Client: The target is a bacterial helix-turn-helix protein: MSQTGLGVALKTLRERRTLSLREIGQLSSVDHAYVHRLESGEKANPSPDLIEKLLRVLKPIERDAALVMWLVDHAEADSRLVEFVLNEPSITIDIFSAAAGVRHRGNARPDPATLIARIKRAFEDEDEDEDEDEDEDEDEDD

The starting antibody Fv is: VH: QITLKESGPTLVKPTQTLTLTCTFSGFSLSTGLIDVSWIRQPPGKALEWLALILRDDKKENNPSLKSRLTVTKDTSKNQVVLTMTNMDPVDTATYYCARSGYNTAFDYWGQGTLVTVSS VL: DIQMTQSPSSLSTSVGDRVTITCRASQGISDFLAWYQQKPGKAPKLLIYEASRLQSGVASRFSGSGSGTDFTFTISSLQPEDVATYFCQQRKDPPTTFGQGTKLEIK

Predicted starting complex, target first:
């Protein structure tokens, strides 16, 4: 299993608190082997109760907590994008989720900063949303 | 935007049960990201946290108040309800509801409601 | 329960002065401490969270520092509108608890 966006987020937040896997397991009453599997991508779809136990120990800011909860339901999210956004607290959950939803053709993906910049521009135009999905093209080579 | 407002009786007799409702807008309890707490402040005294209710209906109560406290929620109405039994004059205080996330302390508060307990 | 002890209990100083208020926790709380301002008849206003992070919309003259058991709140240059009571709060362990407050007045 390749590392998931959720796994990157949990590991990043844990390391920011300088907590070992054993320490977060003890403090949260979650098996540290299970936390390890979440972080590595070997396990997915943890229960909301289990995630809440971890978040009560990690105590992330509201944006980061929202990002973690979103990632529980979106296993396809690019882990590089997640790592970038975690280091940029000014990026809102709305911009992140929009960026995470962009499909890419082939193996080519833009770097996270380029993708975020494109999404921010779209939000700054403040166009009214239509019910129609107009773009299936990737932002690269289009 | 984010608002909270407490409602309920302002005068209660000793031994009666107090019921207060916090009505809020601008956020949801359904995601588990934000909780609403009840906090009181007796006149001229420190704030005292009372209780909250978690997304899975688990409660966290201040143990100093034992089983006098019940908190319930109605996420469809954006309300949290505090029930406090066996009121006593020492319970006279301004009662607040306030929200918090995992890291953020109480960042938004209701205006508070003064509850006086007297014969 | 974790007890929070503030010092001083009251303080009278001049506009433009640096104000320092301290808060001590009865046991280690890492950086899970907040500072509030409360004016008479009003709800508390969050100023500082996570010991040192400034809440959005709060003036930069307010700051906080510390970790573990000893915490400091500072107003770099006191303004007339800063007359209030200031509280610390620990959020490490339930029940969350508050300091008794520091009443700040202007001479």
């Amino acid at each position: 299993m390749s590392q998931t966006g959720l796994g990157v987020a949990l590991k990043t937040l844990r390391e920011r608190r300088t907590l070992s896997l054993r320490e977060i397991g003890q403090l949260s009453s979650v098996d540290h082997a299970y936390v390890h599997r979440l972080e590595s991508g070997e396990k997915a779809n943890p229960s909301p109760d289990l995630i809440e136990k971890l978040l009560r120990v990690l105590k992330p800011i509201e944006r980061d907590a929202a990002l973690v909860m979103w990632l529980v339901d979106h296993a396809e999210a690019d882990s590089r994008l997640v790592e970038f956004v975690l280091n940029e607290p000014s990026i809102t959950i709305d911009i992140f989720s929009a960026a995470a939803g962009v499909r890419h053709r082939g193996n080519a993906r833009p770097d996270p900063a380029t993708l975020i910049a494109r999404i921010k521009r779209a939000f700054e135009d403040e166009d009214e949303d239509e019910d129609e999905d107009e773009d299936e093209d990737e932002d690269e080579d289009d | 935007q984010i608002t909270l407002k407490e409602s309920g009786p302002t005068l209660v007799k000793p031994t009666q049960t107090l019921t207060l409702t916090c009505t809020f807008s601008g956020f949801s309890l359904s995601t588990g990201l934000i909780d609403v707490s009840w906090i009181r402040q007796p006149p001229g005294k420190a704030l005292e946290w009372l209780a909250l209710i978690l997304r899975d209906d688990k409660k966290e109560n201040n143990p100093s108040l034992k089983s006098r406290l019940t908190v319930t929620k109605d996420t469809s109405k954006n309300q949290v309800v505090l029930t406090m039994t066996n009121m006593d004059p020492v319970d006279t205080a301004t009662y607040y509801c306030a929200r918090s996330g995992y890291n953020t302390a109480f960042d938004y508060w209701g205006q508070g409601t003064l509850v006086t307990v007297s014969s | 329960d974790i007890q929070m002890t503030q010092s001083p209990s009251s303080l009278s100083t001049s506009v433009g002065d640096r104000v320092t208020i301290t808060c001590r926790a009865s046991q280690g709380i890492s950086d899970f401490l907040a500072w509030y301002q409360q004016k008479p008849g009003k709800a508390p206003k969050l100023l500082i969270y996570e010991a040192s992070r400034l809440q959005s919309g709060v003036a930069s003259r307010f700051s906080g520092s510390g970790s573990g058991t000893d915490f400091t709140f500072t107003i770099s240059s006191l303004q007339p509108e800063d007359v209030a009571t200031y509280f610390c709060q620990q959020r490490k362990d339930p029940p969350t608890t508050f300091g008794q407050g520091t009443k700040l007045e202007i001479k």

Consultant: Every structure and effect here is predicted, and none rests on a binding measurement.

Client: Numbering sequentially along each chain, what do VH N103T and VL F32Q do together?

Consultant: VH N103 lies against target K59, P60 and I61, hydrogen-bonding to that loop's backbone, while VL F32 rests on target R17 and K59. Predicted affinity falls sharply. No reliable binding pose emerges, and either change could be responsible.

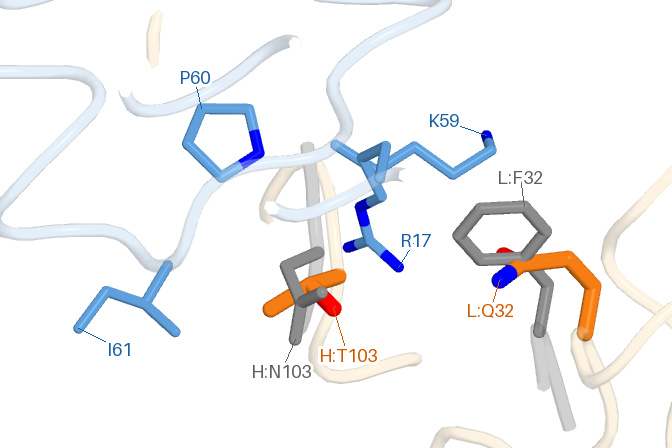
VH N103T and VL F32Q near target R17, K59, P60 and I61, with old side chains gray, new ones orange and target residues blue. Each close-up shows one of several predicted models, with close polar atoms joined by dashes; only those that persist from model to model count as bonds in the text.

Client: What about VH R55L?

Consultant: VH R55, in CDR-H2, only grazes target P48 and E52. The variant is predicted to bind far more weakly. Its placement is uncertain, but losing a positive charge near acidic E52 may matter.

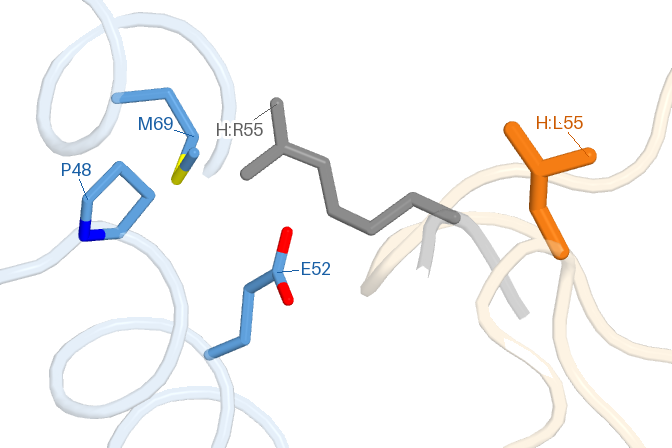
VH R55L beside target P48, E52 and M69.

Client: And VH L33S with VL K92E?

Consultant: VH L33, in CDR-H1, sits on target helix residues A65 and A66; VL K92 brushes target K59. The pair is computed to be strongly unfavorable. There is no dependable structure, though serine would plausibly cover the alanines poorly.

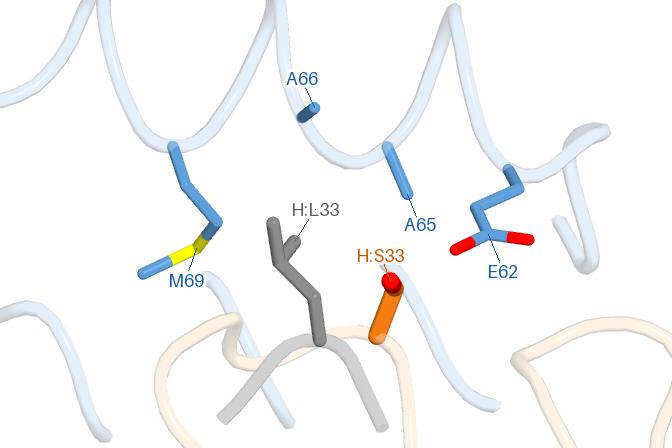
VH L33S beside target E62, A65, A66 and M69.

Client: How does VH L33Y fare with VH N103T?

Consultant: The leucine covers the target's alanine pair, and the CDR-H3 asparagine holds its loop at K59 and P60. Predicted affinity falls steeply, with no trustworthy pose. Both variants containing N103T do badly, but neither isolates it.

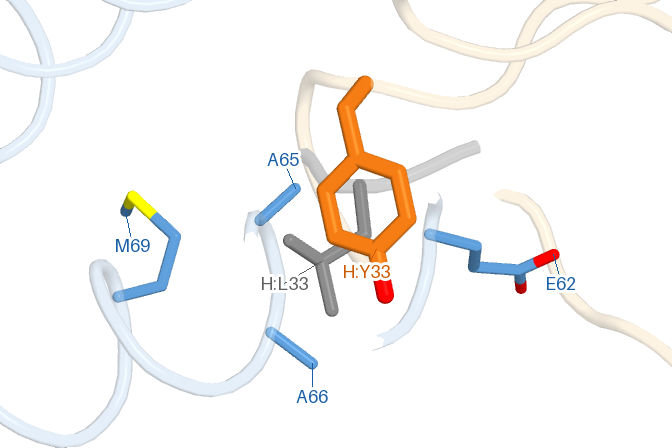
VH L33Y near target E62, A65, A66 and M69.

Client: What happens with VH L54R and D56E?

Consultant: In CDR-H2, L54 leans on target R56, and D56 sits near the like-charged target D49. Predicted affinity rises greatly, making this the parent sequence. VH R54 forms a salt bridge with target E52 despite lying near target R56, while VH E56 has no persistent contact. Better charge matching probably helps, though the changes' contributions cannot be separated.

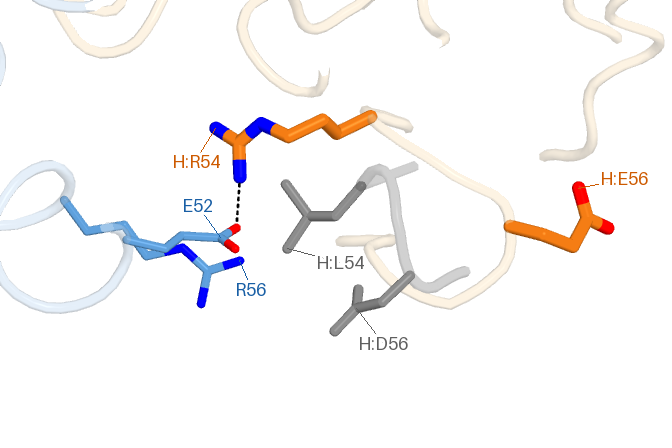
VH L54R and D56E near target E52 and R56, with the old binder superimposed on the new pose.

Client: From there, what about VH R54P with VL F32Y?

Consultant: VH R54 pairs with target E52, and VL F32 meets target R17 and K59. This variant is predicted to bind more weakly. Tyrosine keeps the ring's contacts, whereas proline makes no lasting ones, so the lost salt bridge is a plausible cause.

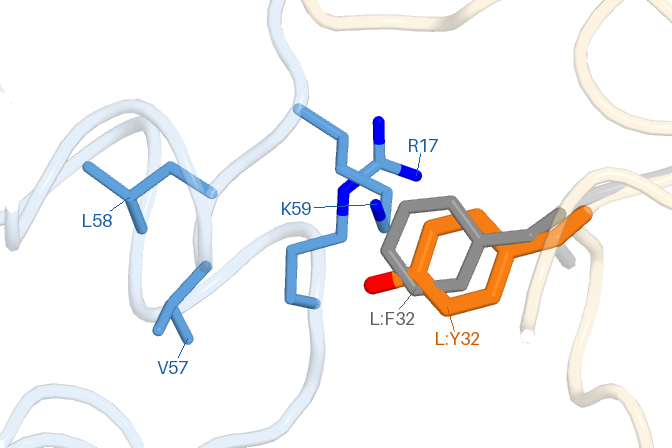
VL F32Y beside target R17, V57, L58 and K59.

Client: And VL F32N alone?

Consultant: This replaces the CDR-L1 ring lying against target R17 and K59. Predicted affinity falls a long way. Asparagine hydrogen-bonds to K59, but VL D31 loses its salt bridge with target R17, and VH N103 its backbone bond with target P60. An aromatic face likely supports the long arginine and lysine side chains better than a small amide.

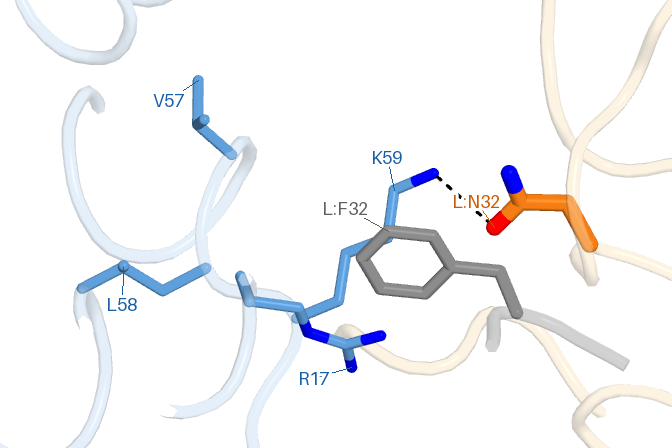
VL F32N beside target R17, V57, L58 and K59.

Client: What do VH R55Y and N103D do?

Consultant: In the parent sequence, VH R55 forms a salt bridge with target E52, and VH N103 bonds backbone to backbone with target P60. The combination is computed to be highly unfavorable. Tyrosine contacts and hydrogen-bonds to E52 without pairing charges, and aspartate scarcely reaches the target loop. Either loss could contribute.

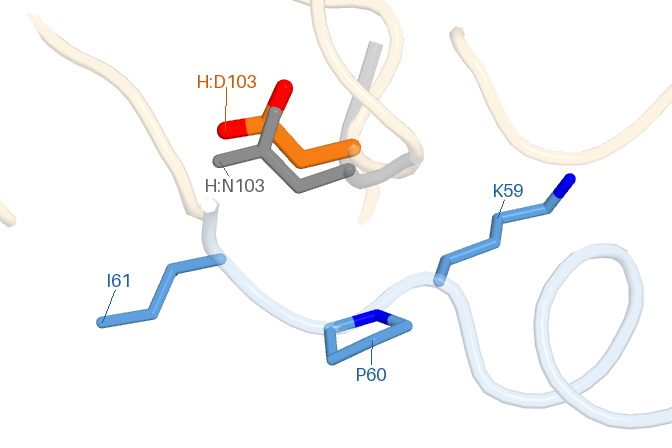
VH N103D beside target K59, P60 and I61.

Client: What about VH L33Y by itself?

Consultant: The leucine rests on target A65 and A66. Predicted affinity falls. Tyrosine lies against target M69 instead, and VH R54 loses its bridge to target E52, suggesting that the larger ring shifts the fit in this sequence background.

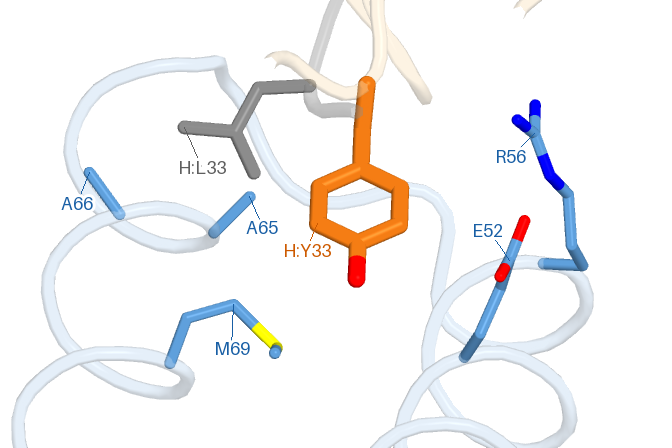
VH L33Y with target E52, R56, A65, A66 and M69.

Client: And VH L33K with VH K58H?

Consultant: VH L33 covers the same alanines, while VH K58 lies near the similarly positive target R56. The variant is predicted to bind much more weakly. No convincing pose is available to explain why, although a charged lysine would seem ill suited to that nonpolar patch.

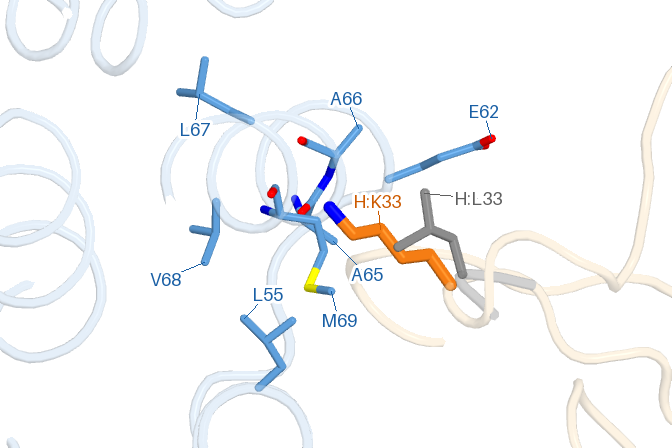
VH L33K near target E62, A65, A66 and M69, with the variant superimposed on the parent's pose.

Client: How do VL Y49I and R53Q compare?

Consultant: Framework residue Y49 skims target I61, and R53, in CDR-L2, has no stable partner. Together the changes are computed to be unfavorable. Both new residues only graze I61, while VH L33, I34 and R54 lose contacts with target A65, E62 and E52, respectively. The cost may therefore be indirect.

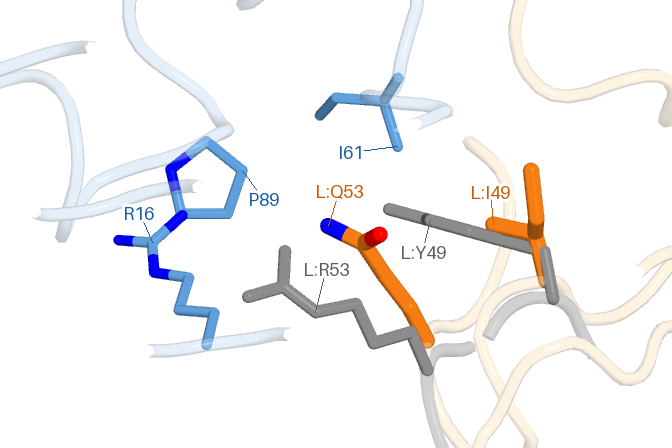
VL Y49I and R53Q near target R16, I61 and P89.

Client: What about VH R55N with VH Y102Q?

Consultant: VH R55 pairs with target E52, and Y102, in CDR-H3, nestles among target E52, L55, R56, K59, P60 and A65. Predicted affinity falls heavily. The complex cannot be placed reliably, but removing both a charge pair and a broadly packed ring is probably costly.

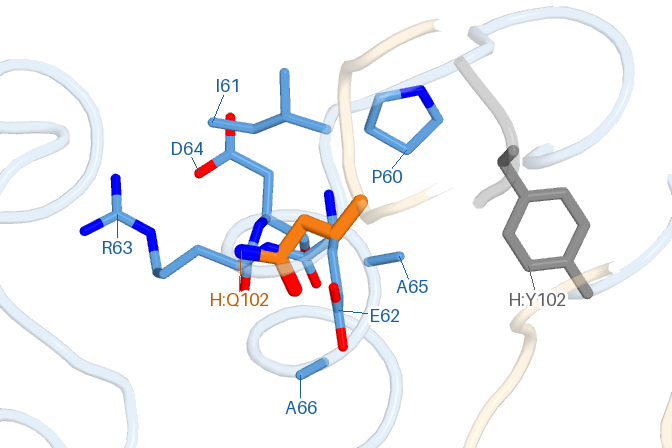
VH Y102Q near target P60, I61, E62 and A65, with the variant superimposed on the parent's pose.

Client: And VL R91A?

Consultant: This CDR-L3 arginine sits close to another positive charge, target R17. The variant is predicted to bind more tightly and becomes the parent sequence. Alanine just brushes target K59. Relief of repulsion is the likely benefit, even though VH R55 loses its salt bridge and VH N103 its backbone bond.

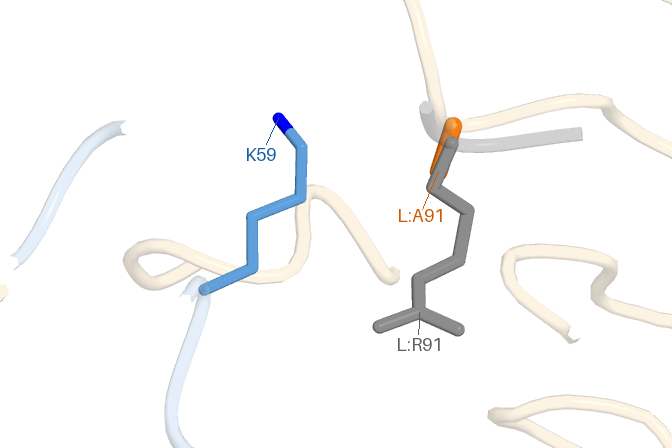
VL R91A beside target K59.

Client: On that background, what do VH L33Y and I34V do?

Consultant: VH L33 now touches target A65, A66 and M69, and VH I34 touches target E62. Predicted affinity rises, and both changes are kept. The new residues preserve those contacts. Elsewhere, VH R55 and E56 gain salt bridges with target E52 and R56, respectively, and VH Y102 leaves target A65 but gains a backbone bond with target P60. Since L33Y alone is unfavorable in the earlier parent sequence, the smaller valine or VL A91 may help accommodate the ring.

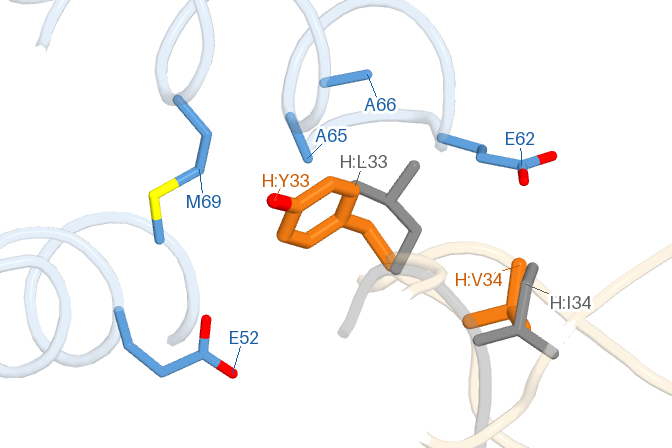
VH L33Y and I34V near target E52, E62, A65, A66 and M69.

Client: Which design is best overall?

Consultant: The one carrying VH L33Y, I34V, L54R and D56E with VL R91A. It has a confidently modelled interface and is predicted to bind far more tightly than the start: VH: QITLKESGPTLVKPTQTLTLTCTFSGFSLSTGYVDVSWIRQPPGKALEWLALIRREDKKENNPSLKSRLTVTKDTSKNQVVLTMTNMDPVDTATYYCARSGYNTAFDYWGQGTLVTVSS VL: DIQMTQSPSSLSTSVGDRVTITCRASQGISDFLAWYQQKPGKAPKLLIYEASRLQSGVASRFSGSGSGTDFTFTISSLQPEDVATYFCQQAKDPPTTFGQGTKLEIK

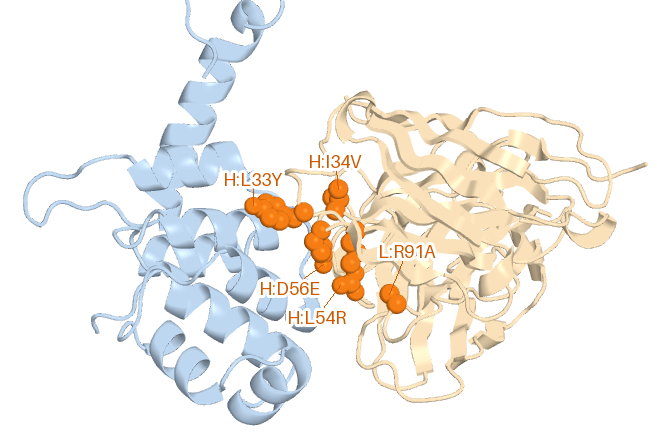
The final complex, with the target pale blue, the binder pale orange and side chains differing from the start as orange spheres.

Client: So what does this target want from a binder?

Consultant: The predictions favor matched charges: arginines at VH 55 and 99 for target E52 and E62, acids at VH 35 and 56 for target R56, and acids at VL 31 and 50 for target R17. Several of these rest on modelled contacts alone. Arginine at VH 54 is favored alongside VH E56, as is a small neutral residue at VL 91.

For packing, they favor an aromatic VL 32 against target R17 and K59, with VH Y102 and N103 along the loop around target P60. VH 33 suits a largely nonpolar side chain over the target's alanines: leucine, or tyrosine when VH V34 and VL A91 are present.

They argue against a small polar VL 32, an uncharged VH 55 and arginine at VL 91. Less certainly, because the evidence comes from paired changes, they disfavor serine or lysine at VH 33, proline at VH 54, and replacing VH Y102 or N103.